# Side-chain changes in a minibinder for a WYL domain-containing protein

The target is a WYL domain-containing protein from Secundilactobacillus.

Target sequence: METTNLLATIKDAYHHNWVIELKLKRQTQVTGMVNTYFSDGHFYLTHEGDIEQFSLADLETVKVLSEKWWQTAAES

Starting binder sequence: SVYERYKHVDEALRAARKLVKIIKTTKDPDERARARQLFDNLTDIIYGRGMKQLEEEIEKNPEVREIFEKADKEIAELYKILAQ

Structure prediction before any mutation:
């Protein structure tokens, strides 16, 4: 159930170019954008100048940080 | 700041340079194909997959436009390297 929600979020992030934060089960946090994903639960994230492969099985949570990173929301 | 909102463009360009190096140097055809797939998807991500809202911001905001003009030059250079 939780893995299904994680996959849905990864798919949405890919299709909508969201910036997301992954919290891994090993207590590490990674922020980036989804480059591609696969039905077997693997996906690639672009973060900090690299592209790294992750598995849904390694994730504790996924948090959406920005849905429209280019938009100025009332900033001068 | 504009730079903070667009820092992932710089991060994506750095990743793109690393992918081009892999594409040009690897002897493994599967690794080369995967690196090219990731590179192609990465350029789509940088340009917002054709989102009109991003295109409008680039046209309207000189600071944003400068970021993407630099990105355009770097991407063009990477394509030249791939053609060699």
């Amino acid at each position: 159930m939780e893995t299904t929600n994680l996959l849905a979020t990864i798919k949405d992030a890919y299709h909508h170019n969201w910036v997301i934060e992954l919290k891994l089960k090993r207590q590490t946090q990674v922020t980036g954008m989804v480059n591609t994903y696969f039905s077997d639960g693997h996906f690639y994230l672009t973060h900090e100048g690299d592209i790294e492969q992750f598995s849904l099985a390694d994730l504790e949570t996924v948090k959406v940080l920005s849905e429209k990173w280019w938009q100025t929301a009332a900033e001068s | 700041s504009v730079y903070e909102r667009y820092k992932h463009v710089d991060e994506a360009l750095r990743a793109a340079r690393k992918l081009v190096k892999i594409i040009k140097t690897t002897k493994d055809p599967d690794e080369r194909a995967r690196a090219r797939q990731l590179f192609d998807n990465l350029t789509d991500i940088i340009y917002g997959r054709g989102m009109k809202q991003l295109e409008e911001e680039i046209e309207k905001n000189p600071e944003v436009r400068e970021i993407f003009e630099k990105a355009d030059k770097e991407i063009a250079e990477l394509y030249k390297i791939l053609a060699q």

All structures and shifts in binding are computational predictions, and none has been checked by measurement.

## Methionine in place of Tyr6

If the binder takes methionine in place of Tyr6, the complex is predicted to form about as readily, so the starting design remains the parent sequence. In helix 1, methionine gives up a hydrogen bond to the target's Trp70 backbone but still lies against Trp69 and Trp70, suggesting that nonpolar contact suffices.

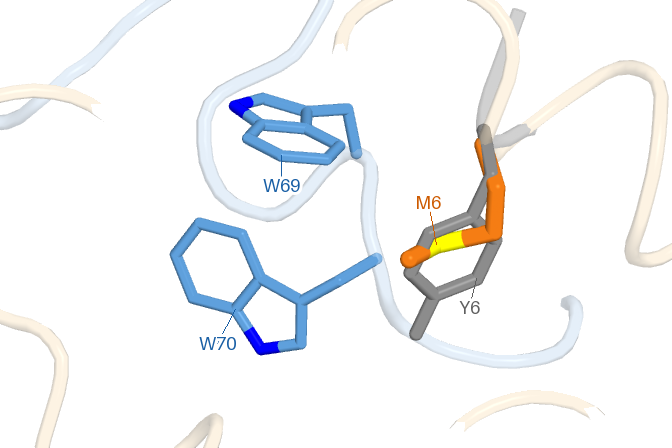
Methionine (orange) in place of Tyr6 (gray), with target Trp69 and Trp70 (blue). These views use one predicted model apiece and draw its polar contacts as dashes; a bond that most other predictions lack is treated as absent in the text.

## Histidine in place of Lys18

The predicted binding outlook for histidine in place of Lys18 is negative. This helix 1 lysine hydrogen-bonds to the target's Gly49 backbone and forms a salt bridge with Asp50. Histidine cannot be placed reliably, but being shorter and mostly uncharged, it probably suits that acidic partner less.

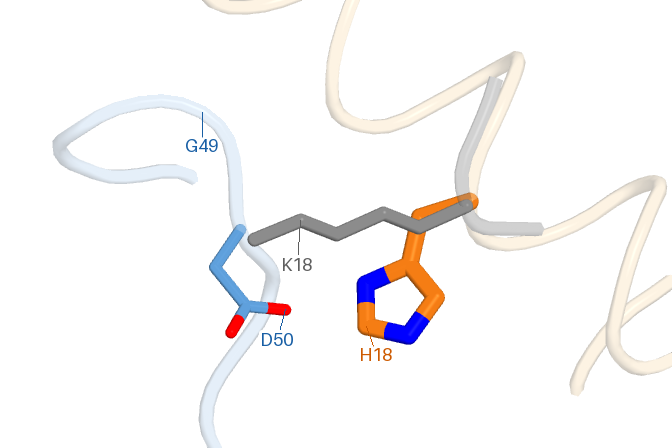
Histidine in place of Lys18, with target Gly49 and Asp50.

## Glutamate in place of Gln37 and arginine in place of Met51

In short, glutamate in place of Gln37 with arginine in place of Met51 is expected to improve binding, and both helix 2 changes enter the parent sequence. Glu37 only grazes target Thr36 and Phe38, while Arg51 abandons methionine's contacts with target His16 and Trp70. The gain may be indirect: binder Arg49 and Gln53 add hydrogen bonds to the target's His15 to Asn17 segment. Neither change can be credited alone.

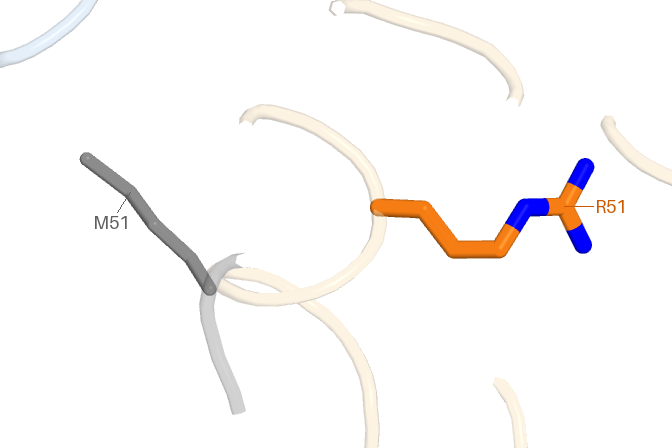
Arginine in place of Met51, with the old binder overlaid on the new pose and no target residue nearby.

## Tyrosine in place of Gln53

Within the binding region, tyrosine in place of Gln53 strongly disfavors predicted binding. The helix 2 glutamine hydrogen-bonds to target Asn17, Trp69 and the His16 backbone. Tyrosine keeps only the contact with target Trp70, presumably because its bulky ring cannot reproduce the amide's bonding geometry.

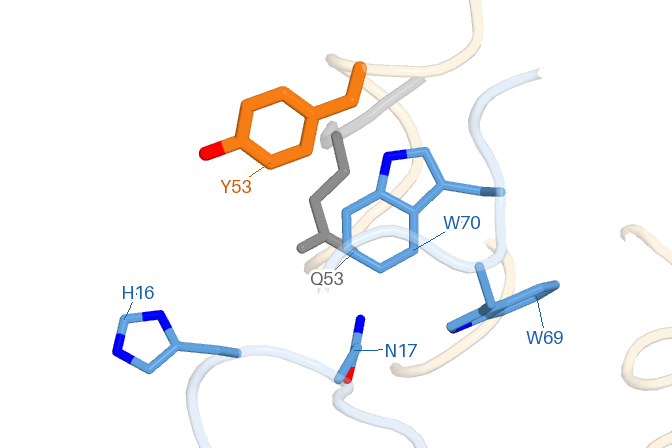
Tyrosine in place of Gln53, with target His16, Asn17, Trp69 and Trp70.

## Glycine in place of Leu54

Relative to the parent sequence, glycine in place of Leu54 is predicted to disfavor complex formation. Leucine rests against target Trp69 and Trp70, whereas glycine merely brushes Trp70. Removing the side chain probably uncovers these rings and may loosen helix 2.

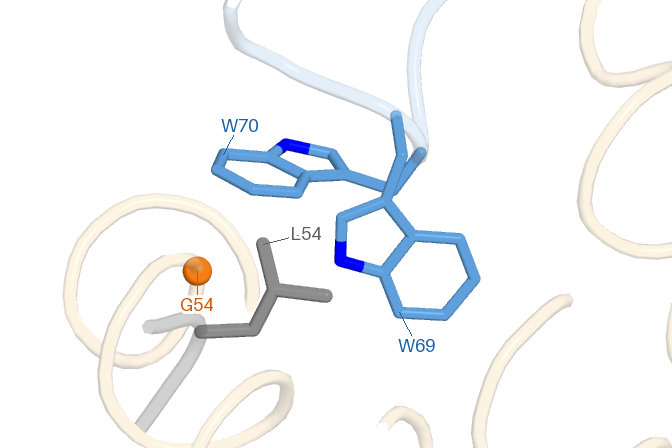
Glycine in place of Leu54, with target Trp69 and Trp70.

## Methionine in place of Arg5 and isoleucine in place of Leu54

The variant with methionine in place of Arg5 and isoleucine in place of Leu54 probably binds worse, as modelled. In helix 1, Met5 settles against target Trp69 and Trp70, which arginine only skims, and Ile54 retains both. Binder Tyr6, however, loses both rings, which may reflect crowding by either change.

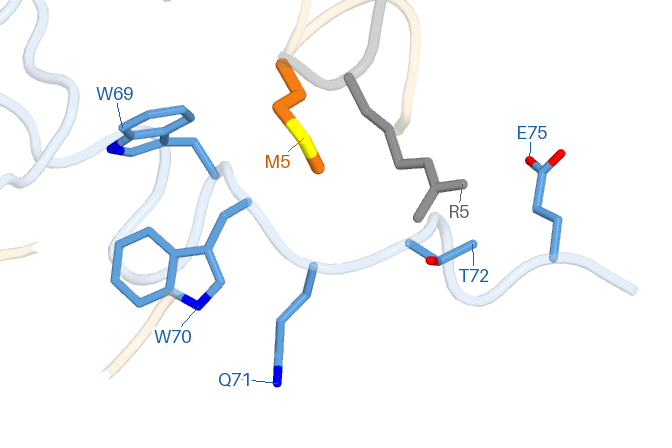
Methionine in place of Arg5, with target Trp69, Trp70, Gln71 and Thr72.

## Isoleucine in place of His8

With isoleucine in place of His8, the complex is expected to form about as readily, and the parent sequence stands. This helix 1 position loses target Val19 but keeps Met33 and Trp69, a nonpolar patch that apparently accepts either side chain.

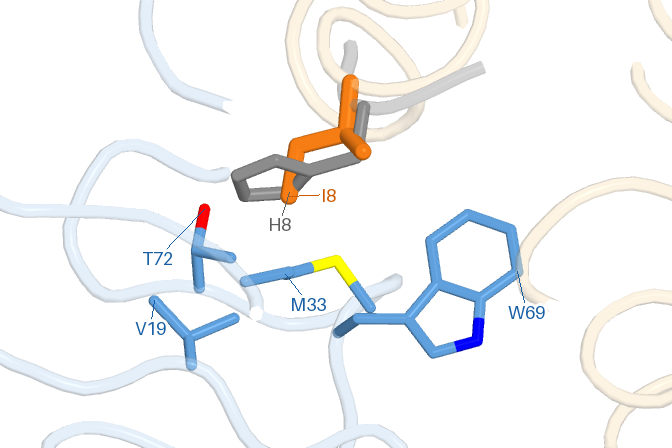
Isoleucine in place of His8, with target Val19, Met33 and Trp69.

## Valine in place of Leu54

The computed binding outlook for valine in place of Leu54 is positive, and the change joins the parent sequence. Valine touches target Trp69 and Trp70 just as leucine does, so the contacts do not explain the gain. A compact nonpolar group may fit better while supplying the cover that glycine lacks.

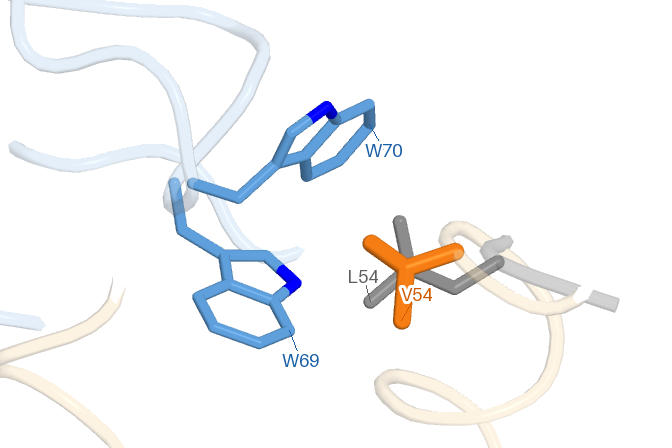
Valine in place of Leu54, with target Trp69 and Trp70.

## Isoleucine in place of Leu38

In brief, isoleucine in place of Leu38 leaves predicted binding about the same and is not retained. In helix 2, both isomers contact target Asn35, Tyr44 and Ile51 and hydrogen-bond to Asn35 through their backbone, consistent with their similar size and nonpolar character.

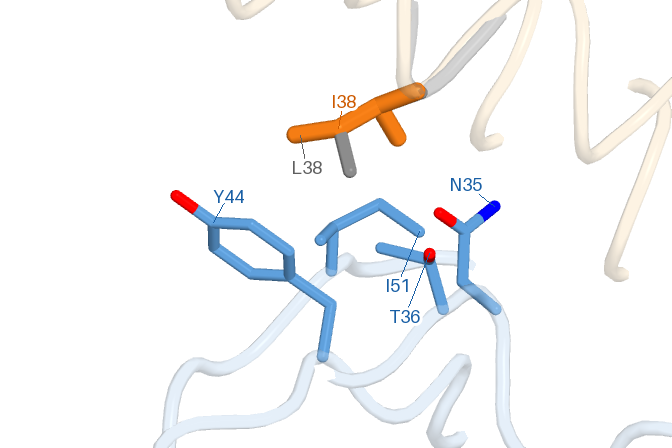
Isoleucine in place of Leu38, with target Asn35, Tyr44 and Ile51.

## Glutamate in place of Asp72

Within helix 3, glutamate in place of Asp72 favors predicted binding and is carried forward. Neither residue makes lasting contact with the target. Elsewhere, the binder's Ile45 backbone gains a hydrogen bond to target Asn17, and binder Ile46 reaches target Met33. Glutamate's greater helix propensity may steady the fold, although this is an inference.

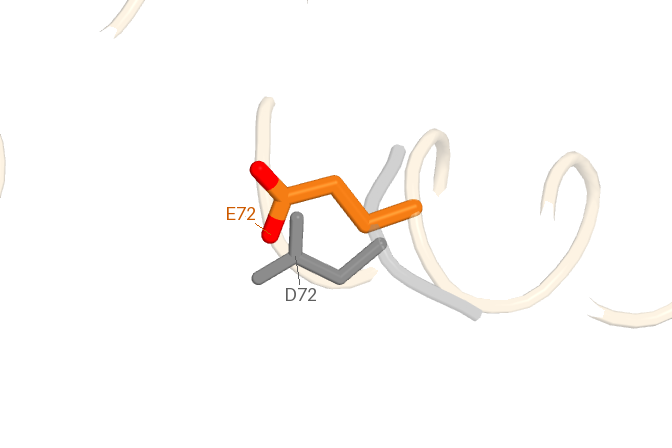
Glutamate in place of Asp72, with no target residue nearby.

## Alanine in place of Glu55

Compared with the parent sequence, alanine in place of Glu55 seems to leave modelled complex formation unaffected and is not adopted. Neither side chain engages the target consistently, so this helix 2 charge appears dispensable.

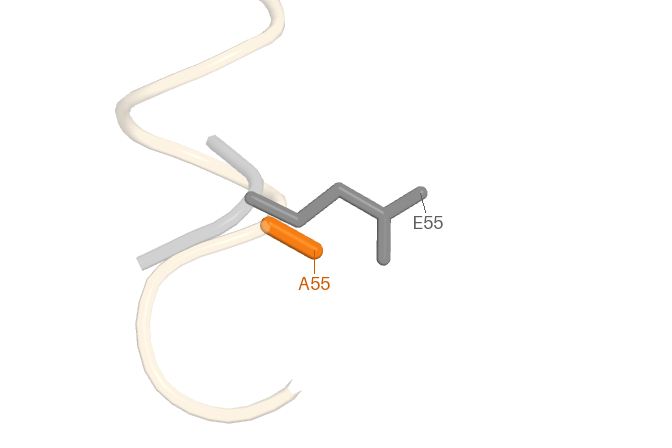
Alanine in place of Glu55, with no target residue in range.

## Methionine in place of Lys7 and glutamine in place of Leu38

The variant with methionine in place of Lys7 and glutamine in place of Leu38 is predicted to bind far worse. Position 7, in helix 1, has no stable target contact either way, while Gln38 loses target Tyr44. A polar amide on this largely nonpolar patch is a plausible cause, but the changes are not tested separately.

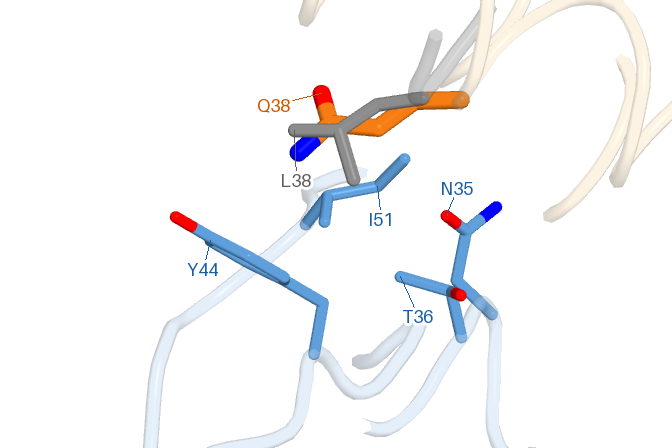
Glutamine in place of Leu38, with target Asn35, Tyr44 and Ile51.

## Leucine in place of Phe68

If the binder carries leucine in place of Phe68, the complex is predicted to form far less readily. Leucine still reaches target Trp69 from helix 3, but binder Tyr6 and His8 lose that ring. The larger, aromatic phenylalanine may organize the side chains surrounding it.

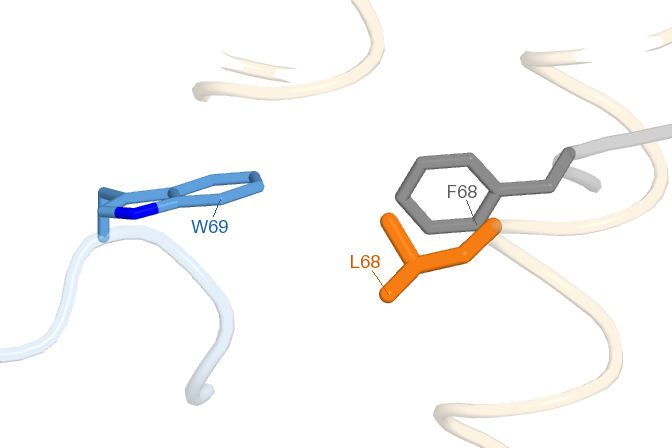
Leucine in place of Phe68, with target Trp69.

## Aspartate in place of Asn41

For aspartate in place of Asn41, the predicted binding outlook is negative. This helix 2 position keeps its hydrogen bond to target Asn35 and adds one to Tyr14. However, the backbones of binder Leu38 and Ile45 lose their bonds to target Asn35 and Asn17, respectively. Those losses, or the cost of partly burying a charge, may outweigh the addition.

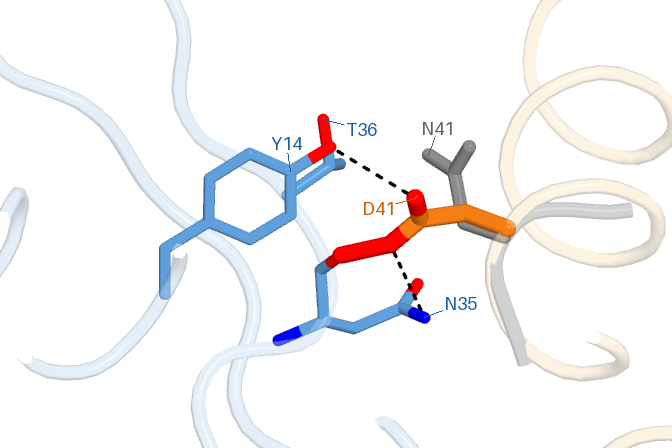
Aspartate in place of Asn41, with target Tyr14, Asn35 and Thr36.

## Phenylalanine in place of Leu38 and leucine in place of Phe68

In short, phenylalanine in place of Leu38 with leucine in place of Phe68 is expected to weaken binding. Phe38 adds contact with target Thr36, but binder Tyr6 and His8 again lose target Trp69, and binder Arg34 loses its hydrogen bond to target Tyr44. The decline is smaller than with Leu68 alone, so Phe38 may partly compensate.

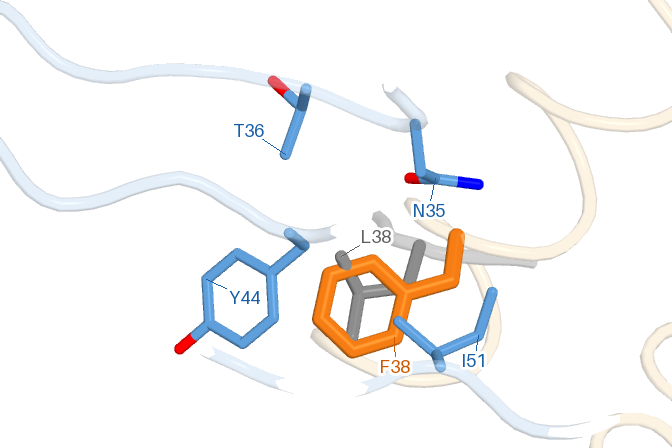
Phenylalanine in place of Leu38, with target Asn35, Thr36, Tyr44 and Ile51.

## Leucine in place of Ile45

On the binding face of helix 2, leucine in place of Ile45 has a roughly neutral predicted influence and is not kept. Isoleucine contacts target Tyr14 and Asn35, and its backbone bonds to Asn17. Leucine exchanges these for target Trp69, apparently an even trade.

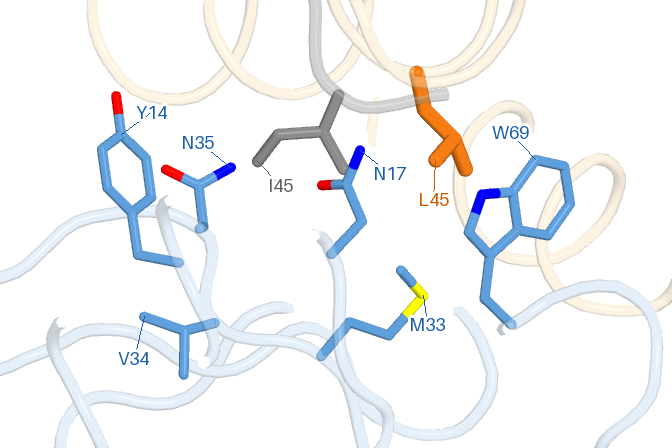
Leucine in place of Ile45, with target Tyr14, Asn17, Asn35 and Trp69.

## Leucine in place of Ile46

Relative to the parent sequence, leucine in place of Ile46 is computed to disfavor complex formation. The helix 2 isoleucine sits against target Met33 and Trp69, while leucine holds neither. Since the residues are isomers, branching probably determines the fit.

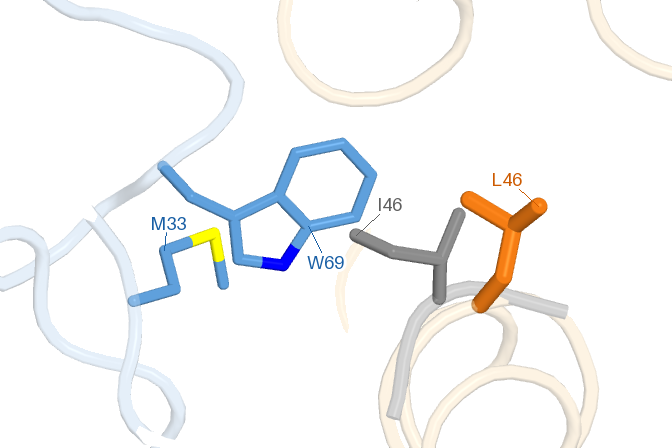
Leucine in place of Ile46, with target Met33 and Trp69.

## Aspartate in place of Ile45

The variant with aspartate in place of Ile45 is predicted to bind worse. Aspartate loses target Tyr14 and Asn35 and only grazes Asn17. Unlike leucine, this short, charged side chain finds no replacement nonpolar contact, which may explain the difference.

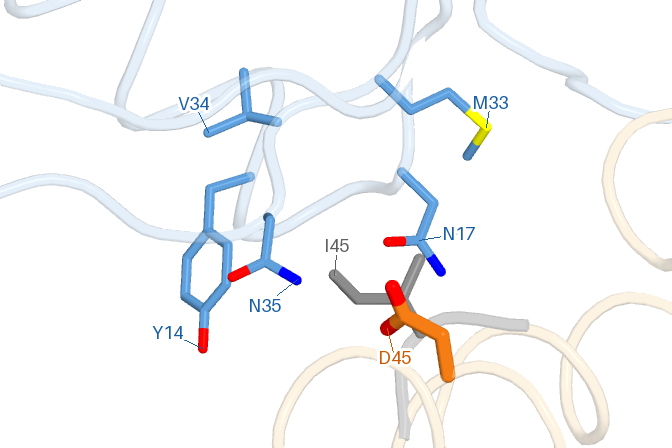
Aspartate in place of Ile45, with target Tyr14, Asn17 and Asn35.

## The final design and what the target favors

The best design carries glutamate in place of Gln37, arginine in place of Met51, valine in place of Leu54 and glutamate in place of Asp72. It is predicted to bind far better than the starting design, and its interface is modelled with confidence.

Final binder sequence: SVYERYKHVDEALRAARKLVKIIKTTKDPDERARARELFDNLTDIIYGRGRKQVEEEIEKNPEVREIFEKAEKEIAELYKILAQ

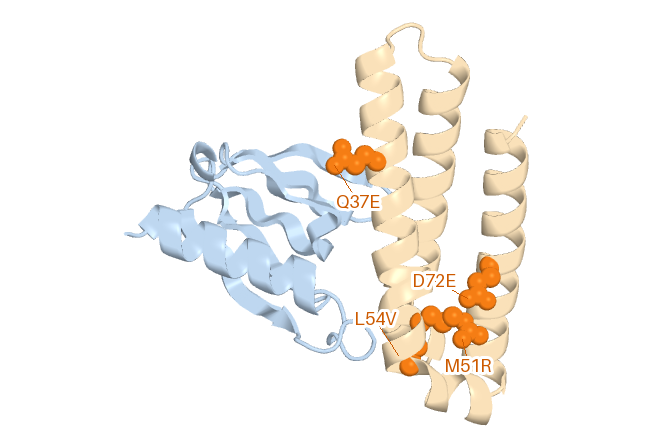
The final complex, with the target pale blue, the binder pale orange and the changed side chains as orange spheres.

The predictions favor a closely fitted, largely nonpolar surface around target Met33, Trp69 and Trp70. On the binder, this means phenylalanine at 68, isoleucine at 46 and compact valine at 54, with more latitude at 6 and 8. Binder positions 38 and 45 accept either leucine or isoleucine.

Among polar contacts, the predictions favor binder Lys18 opposite target Asp50, binder Asn41 opposite target Asn35, and binder Gln53 bonding to target Asn17 and Trp69. Positions outside the interface, such as binder Glu72, can also help.

In the binder, the predictions argue against histidine at 18, aspartate at 41 or 45, tyrosine at 53, glycine at 54, leucine at 46 or 68 and, less certainly, glutamine at 38.